# Editing a minibinder against the Proteus mirabilis surface lipoprotein assembly modifier

The target was the surface lipoprotein assembly modifier of Proteus mirabilis.

Target sequence: IYAISYYYTLAENVQLVNQLNYYSSRKKNTLLNYQQYDIKTGVYYLLPKNWQVSLSLQYQFKSFNNYNPLLNKKREDNGFVFTTTIKNKAPIIWGFYPAIELSYTRRLSNVDWLYQHQQHEVLFKLEKQF

Starting binder: QPPFDDDNAVIILTIGLQIRFVEDEGNGRKLLIIEPVVEVFEASANLSDFEKDQARQQIRRDRPDDLLDQ

Predicted structure:
């Protein structure tokens, strides 16, 4: 996997991220090999009382290397992921701090009967840094 | 501990609960998946909280072979 990330500070409490990502799979079944390209942009806000909020949007393009005779197509997918993260780093219990991550994914495919979907995700978490 | 670890690394332990609502548009199926999460992530202490979070999100997104991505 190859990735380039750029973080840029707009203000004392605002940061931006831009990421480019490339992945090439190496599976034994060559019908499953693909190239994937991701572009991501996001923003981070540091708010009063130790609140931290971020928003990001990632676009993914995935192109399979070979025609798949079972699908009668050379599979190509594209989609996006929108993610919101909310965190408060004031310690709650034994140094763990609460965070929540919300995301929405929309995946489109030219093999739409099998690979096209949408997904809503919530991750409730407690984190501790050592 | 890594054998050549430097002193500017930190470890983040995450415990949590992941809830996923998935709608397969080809056949109209809807799935609810509920999973516990336990993660240990090592990062440079020089990274900001935002940079660490983005790196962790990218690792999760780069995991191959989730059920719906196969």
């Amino acid at each position: 996997i190859y990735a380039i990330s750029y973080y840029y500070t707009l203000a004392e409490n605002v940061q931006l991220v831009n990421q480019l990502n490339y992945y090439s799979s190496r599976k034994k079944n060559t019908l499953l090999n693909y190239q994937q390209y991701d572009i991501k942009t996001g923003v981070y806000y540091l708010l009063p009382k130790n609140w931290q909020v971020s928003l990001s949007l990632q676009y993914q393009f995935k192109s399979f290397n070979n025609y798949n005779p079972l699908l009668n197509k050379k599979r190509e997918d594209n989609g996006f992921v929108f993610t919101t993260t909310i965190k408060n780093k004031a310690p709650i219990i034994w140094g763990f701090y609460p965070a929540i991550e919300l995301s929405y994914t929309r995946r489109l495919s030219n093999v739409d009967w099998l690979y096209q979907h949408q997904q809503h995700e919530v991750l409730f978490k407690l984190e501790k840094q050592f | 501990q890594p054998p050549f670890d430097d002193d500017n690394a930190v470890i983040i332990l995450t415990i949590g609960l992941q809830i996923r609502f998935v709608e397969d548009e080809g056949n109209g199926r809807k799935l609810l998946i509920i999973e516990p999460v336990v993660e240990v992530f090592e990062a440079s202490a020089n990274l900001s909280d935002f940079e660490k979070d983005q790196a962790r999100q990218q690792i999760r997104r780069d995991r191959p072979d989730d059920l719906l991505d196969q």

Every structure and binding outcome here is a prediction, with no measured affinity behind it.

## Step 1: L47A and R56Q

With L47A and R56Q, the design outperformed the start in silico and became the incumbent. In the binder's second helix, Arg56 had paired with target Glu127 but sat beside the positive Lys125. Glutamine hydrogen-bonded to that lysine instead, plausibly relieving repulsion. Loop position 47 made no lasting contact either way, though its contribution cannot be excluded.

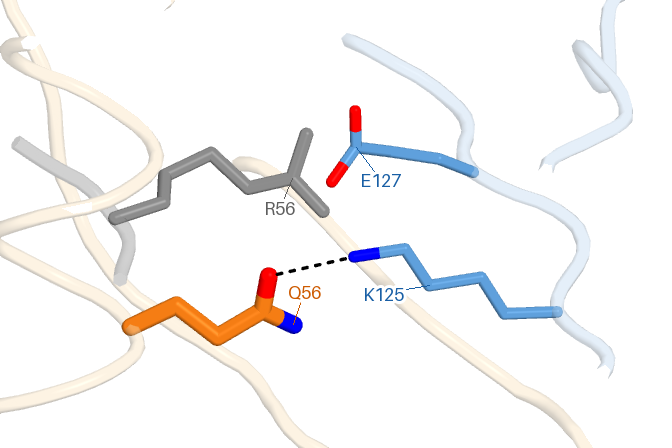
R56Q near target Lys125 and Glu127, with the old side chain gray, the new one orange and target residues blue. Throughout, dashed lines are the polar contacts of just the one model drawn; the description keeps to bonds found in a majority of the models.

## Step 2: E25L and F50W

E25L and F50W brought a predicted loss and were dropped. Leucine at loop position 25 kept the backbone bond to target Gln116 but gave up the salt bridge to Arg106. In the binder's helix, Trp50 still met target Tyr7, Val17 and Tyr44, but no longer Gln19 or Lys40.

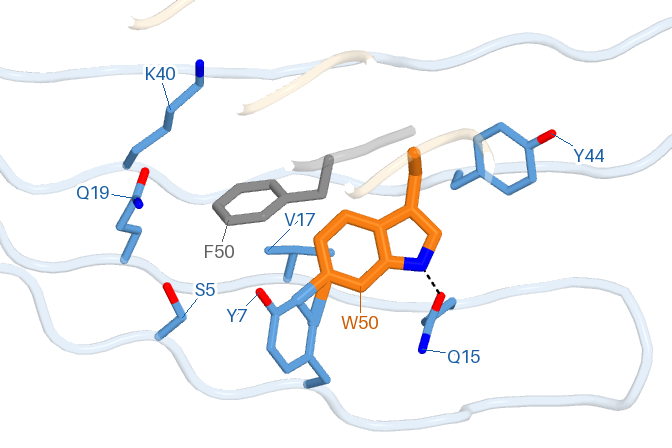
F50W among target Tyr7, Val17, Gln19, Lys40 and Tyr44.

## Step 3: N27W and L68K

The N27W and L68K variant underperformed the incumbent in silico. The loop tryptophan added contact with target Trp113, and the helical lysine hydrogen-bonded to target His117 and the Leu114 backbone. Elsewhere, binder Arg20 and Arg61 lost hydrogen bonds, which may have outweighed these additions.

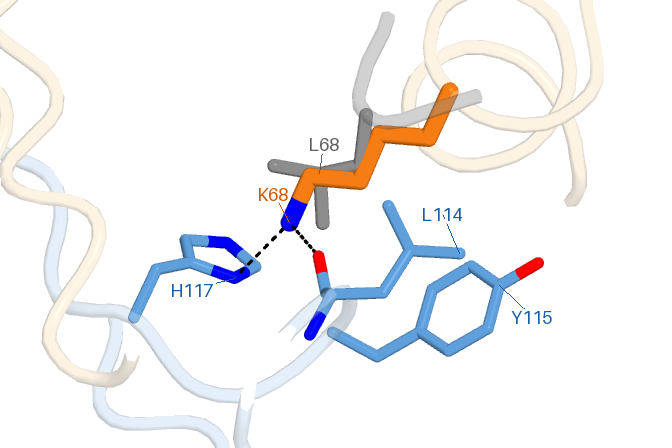
L68K beside target Leu114, Tyr115 and His117.

## Step 4: D6S and E42P

D6S and E42P left predicted binding essentially unchanged, and the incumbent stayed. Neither binder position, in the first helix and second strand respectively, engaged the target consistently before or after.

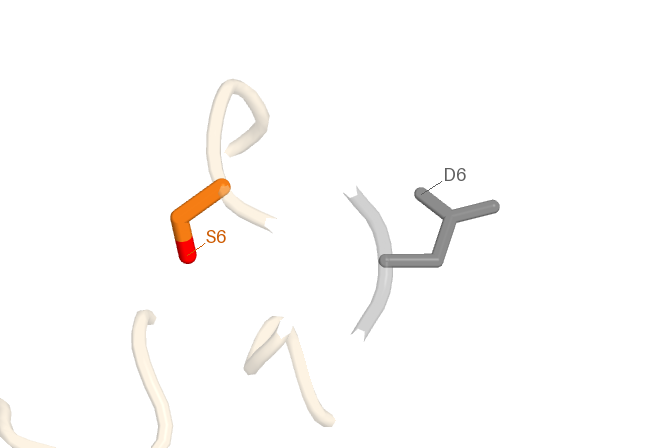
D6S, with the old binder overlaid on the new pose and no target residue near enough to draw.

## Step 5: F50N and E51Q

Carrying F50N and E51Q, the binder was predicted to bind more weakly. Asn50 hydrogen-bonded to target Gln15 but lost the ring's contacts with Val17, Gln19 and Lys40, while binder Gln51 settled against target Tyr7. A small amide probably covered this partly aromatic patch less well than phenylalanine.

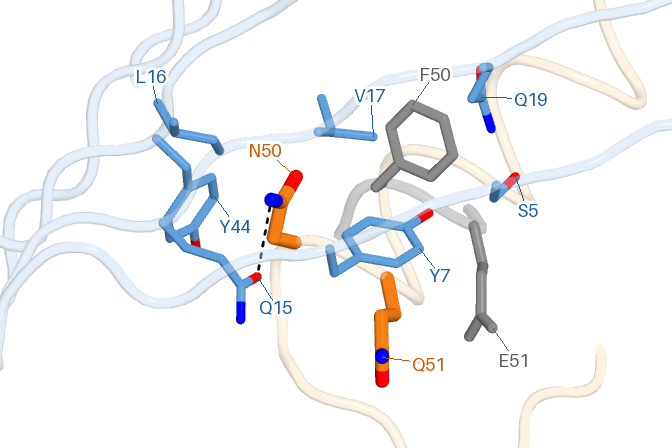
F50N and E51Q with target Tyr7, Gln15, Val17 and Tyr44.

## Step 6: F41Y, F50L, Q57N and L68I

Together, F41Y, F50L, Q57N and L68I produced a large predicted loss. Along the binder's helix, Leu50 let go of target Tyr7 and Val17, the shorter Asn57 lost the hydrogen bond to target Lys40, and Ile68 lost target His117. On the second strand, Tyr41 only grazed target Glu127. The damage may have been cumulative.

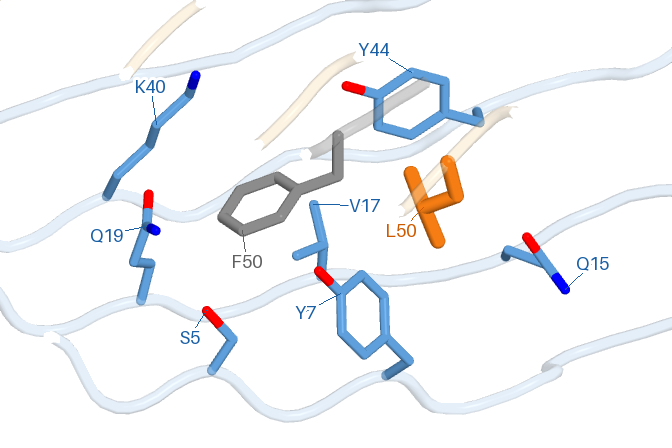
F50L with target Tyr7, Gln15, Val17 and Tyr44.

## Step 7: P64F

P64F alone gave a predicted gain and was carried forward. Proline had only brushed target His117, whereas phenylalanine rested against Gln119. Binder Arg20 and Asp53 also gained salt bridges to target Glu121 and Lys87. Added packing could explain the gain, as could removing a proline from a helix.

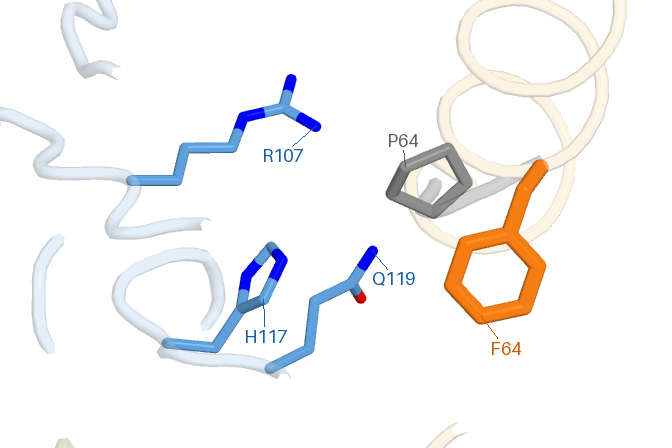
P64F near target Arg107, His117 and Gln119.

## Step 8: L13W, D49L, D53Y and D69Y

L13W, D49L, D53Y and D69Y yielded a design predicted to bind far more weakly. Trp13 preserved the binder strand's contacts, but replacing the helical aspartates removed salt bridges to target Lys89, Lys87, Lys125, Lys62 and Arg75, and the pose shifted. The tyrosines' new contacts apparently could not make up for the charge lost opposite this basic surface.

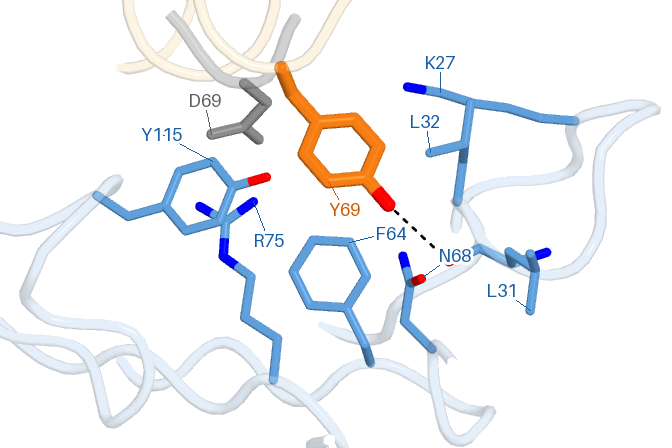
D69Y with target Lys27, Arg75 and Tyr115 among its neighbors.

## Step 9: G26Q and Q58S

G26Q with Q58S underperformed by a wide margin in silico. Serine, probably too short, lost the helix's hydrogen bonds to target Lys40 and Gln58. In the binder loop, Gln26 reached target Asp112, but adjacent Glu25 came away from target Gln116, backbone bond included. Either disruption could have been responsible.

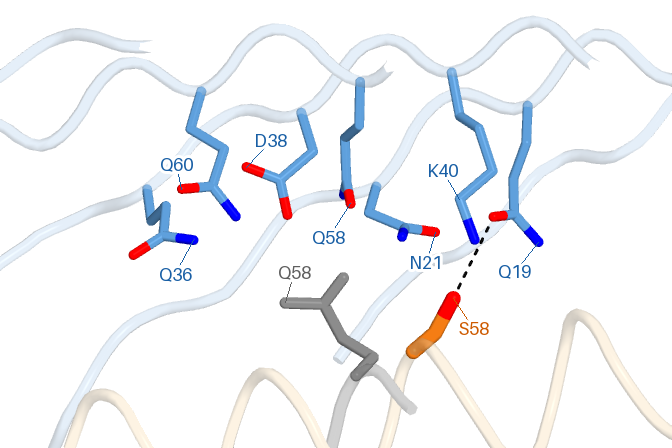
Q58S facing target Gln19, Lys40 and Gln58.

## Step 10: V10I, I11L, Q58E and F64M

V10I, I11L, Q58E and F64M amounted to a predicted loss. The conservative strand edits kept their contacts with target Gln129 and Phe130. Binder Glu58 formed a salt bridge to target Lys40 but lost the bond to target Gln58. Methionine gave up the contact with target Gln119 acquired in step 7, a plausible contributor.

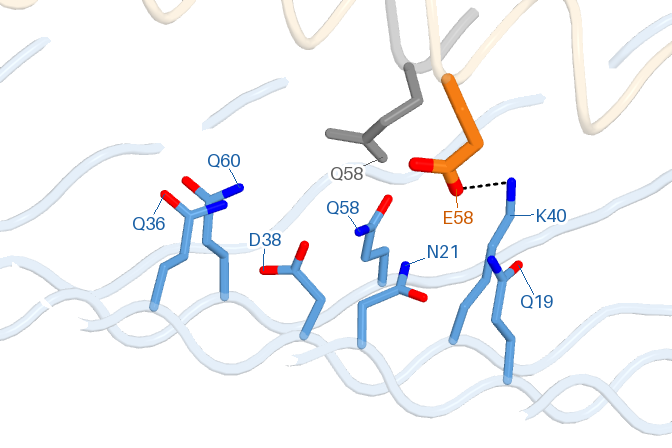
Q58E near target Asp38, Lys40 and Gln58.

## Step 11: V10A, I11M, I12L and V37A

After V10A, I11M, I12L and V37A, the binder was predicted to bind much more weakly. Backbone pairing with target Phe130 survived, and methionine added side-chain contact there. However, binder position 12 shifted from target Glu127 to Gln129, binder Thr14 lost its bond to Glu127, and Ala37 on the second strand scarcely reached target Leu123. Removing four β-branched residues may also have destabilized the strands.

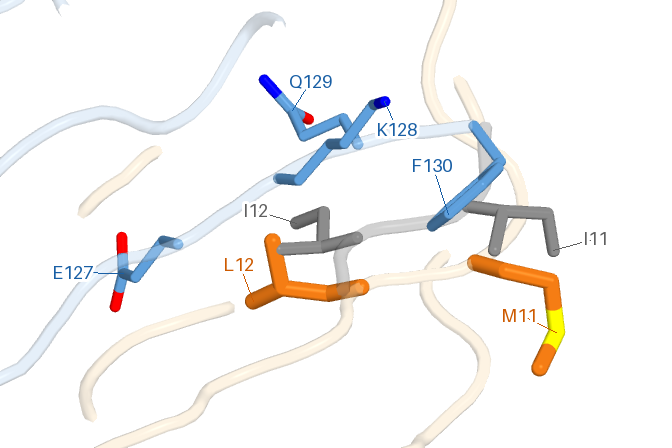
I11M and I12L alongside target Glu127 through Phe130.

## Step 12: L13I and K52E

The L13I and K52E pair underperformed in silico. Isoleucine kept the strand's backbone bond to target Lys128 and its contact with Phe130, but lost Phe96. In the helix, glutamate forfeited the lysine's hydrogen bond to target Gln129 and found no replacement.

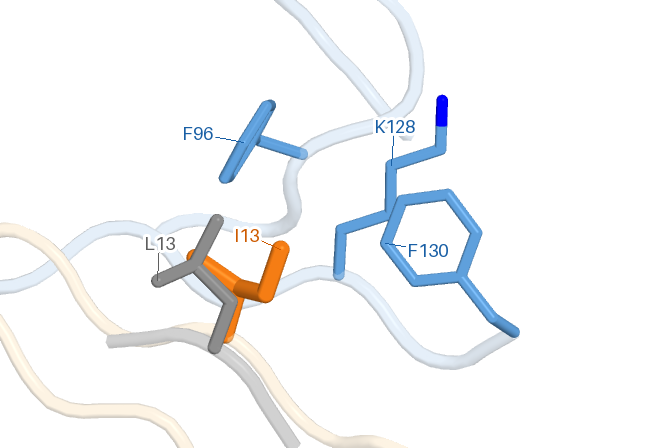
L13I with target Phe96, Lys128 and Phe130.

## Step 13: E25V and K52W

E25V and K52W led to a predicted loss. Valine touched target His117 and Gln118 but surrendered the Arg106 salt bridge and the hydrogen bonds to Gln116. Tryptophan lay against target Gln129 without the lysine's hydrogen bond. With step 2, this suggested that binder position 25 favors a carboxylate, although neither step isolated it.

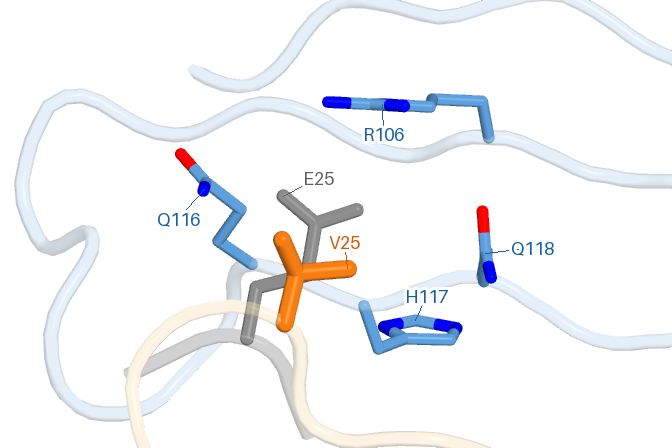
E25V beside target Arg106, Gln116, His117 and Gln118.

## Step 14: D49N

D49N made no appreciable difference to predicted binding and was not kept. The helix exchanged its salt bridge to target Lys89 for contact with Tyr44, while binder Phe4 gained contacts and the first strand shed some. That particular bridge therefore seemed dispensable.

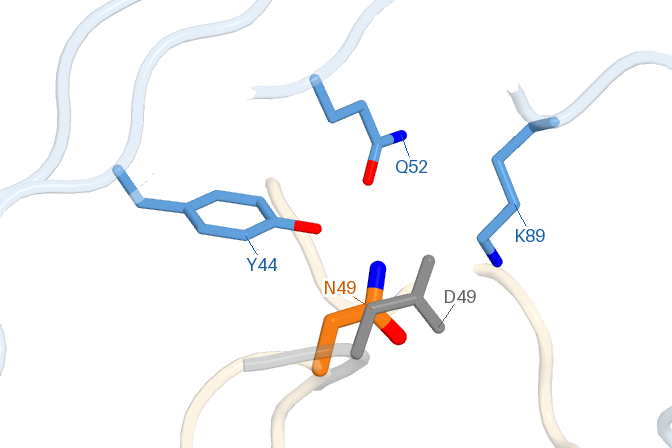
D49N near target Tyr44, Gln52 and Lys89.

## Step 15: G26K and D62E

G26K and D62E ran level with the incumbent in silico and were set aside. The loop lysine formed a salt bridge to target Asp112 and leaned on Trp113, while helical position 62 remained peripheral. The contacts do not explain why the new bridge brought no benefit.

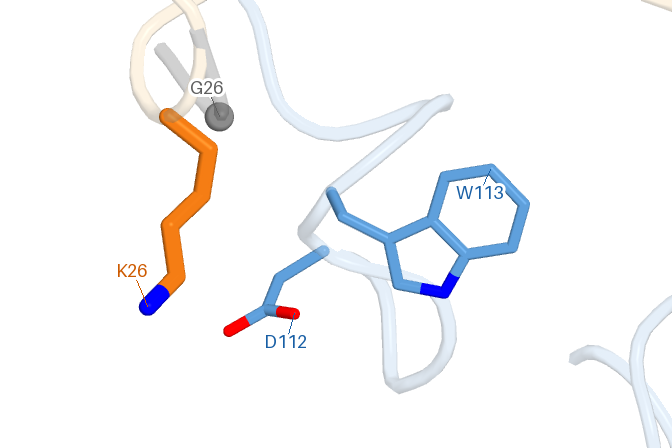
G26K with target Asp112 and Trp113.

## Step 16: D24F and E42V

With D24F and E42V, the design was predicted to bind more tightly and became the incumbent. At the end of the binder's first strand, Asp24 had only skimmed the target, whereas phenylalanine sat against target His117. Ring packing is a reasonable explanation, but binder Val42, though off the interface, may have helped by favoring a strand conformation.

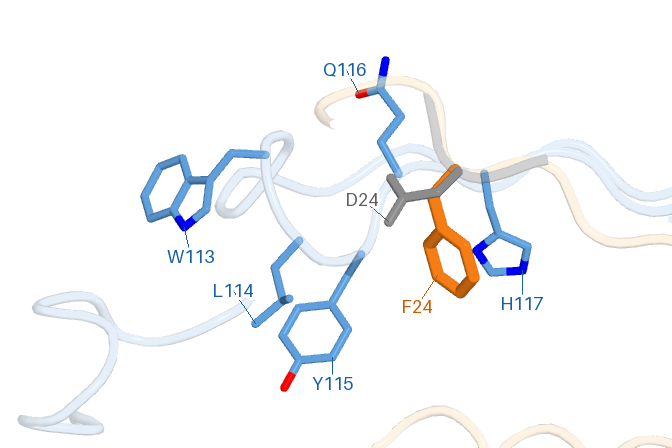
D24F beside target Trp113 through His117.

## Step 17: L13V, F21Y, F24Y and D65N

L13V, F21Y, F24Y and D65N delivered a predicted gain, and all were kept. Along the binder strand, Val13 retained target Phe96 and Phe130, Tyr21 added side-chain contact with target His120, and Tyr24 spread across target Leu114, Tyr115 and His117. In the helix, Asn65 traded a salt bridge to target Arg107 for a hydrogen bond to Gln119. Broader aromatic contact may have helped, but no edit was tested alone.

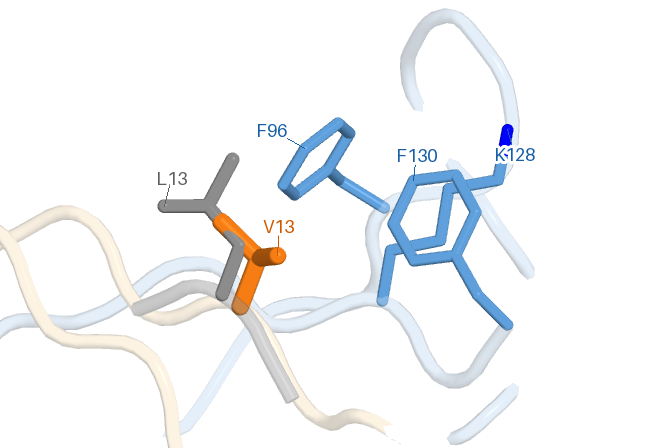
L13V with target Phe96, Lys128 and Phe130.

## Step 18: D49E and R61Y

D49E and R61Y left predicted binding about where it was, so the incumbent stood. The longer glutamate reached target Lys87 as well as Lys89, but approached the negative Glu127. Tyrosine removed a positive charge near target Lys40, kept contact with Val81 and hydrogen-bonded to Thr105 instead of Thr83. These trades along the helix may have canceled out.

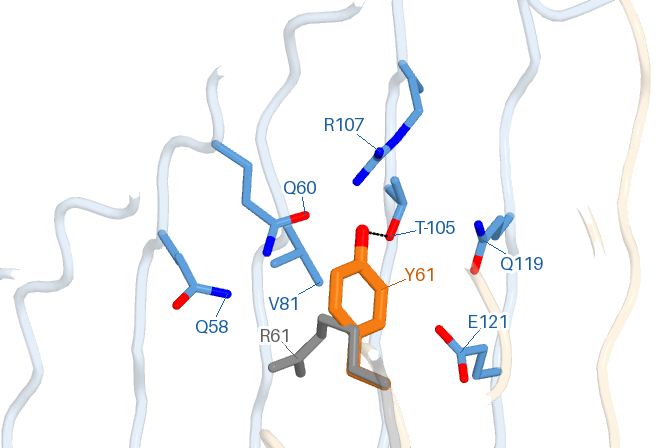
R61Y near target Val81 and Thr105.

## The final design and what the target wants

The step 17 design was the best overall, predicted to bind far more tightly than the start. It carried L13V, F21Y, D24Y, E42V, L47A, R56Q, P64F and D65N.

Final binder: QPPFDDDNAVIIVTIGLQIRYVEYEGNGRKLLIIEPVVEVFVASANASDFEKDQAQQQIRRDRFNDLLDQ

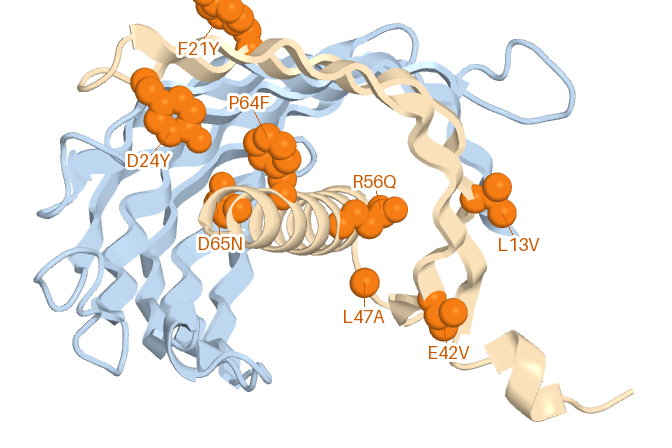
The final complex, with the target pale blue, the binder pale orange and side chains that differ from the start as orange spheres.

The predictions favored a binder strand, residues 11 to 23, paired through its backbone with target Phe130 back to Gln118. They supported β-branched residues at binder positions 10 to 12 and 37, leucine or valine at 13 against target Phe96, and aromatics at 21 and 24 beside target His120 and His117. Just beyond, binder Glu25 held target Arg106 and Gln116.

On the binder's helix, they favored Phe50 against target Tyr7, Val17 and Tyr44, neutral Gln56 near target Lys125, and Phe64 against target Gln119, the only gain traced to a single edit. Long polar side chains at binder positions 52, 57 and 58 supplied hydrogen bonds, and acids at 53 and 69 met basic target residues. Position 49 tolerated asparagine or glutamate.

Since most edits came in groups, individual preferences remain inferences. The predictions argued against replacing binder Phe50, making position 25 hydrophobic, shortening Gln57 or Gln58, or stripping several acids from the helix at once.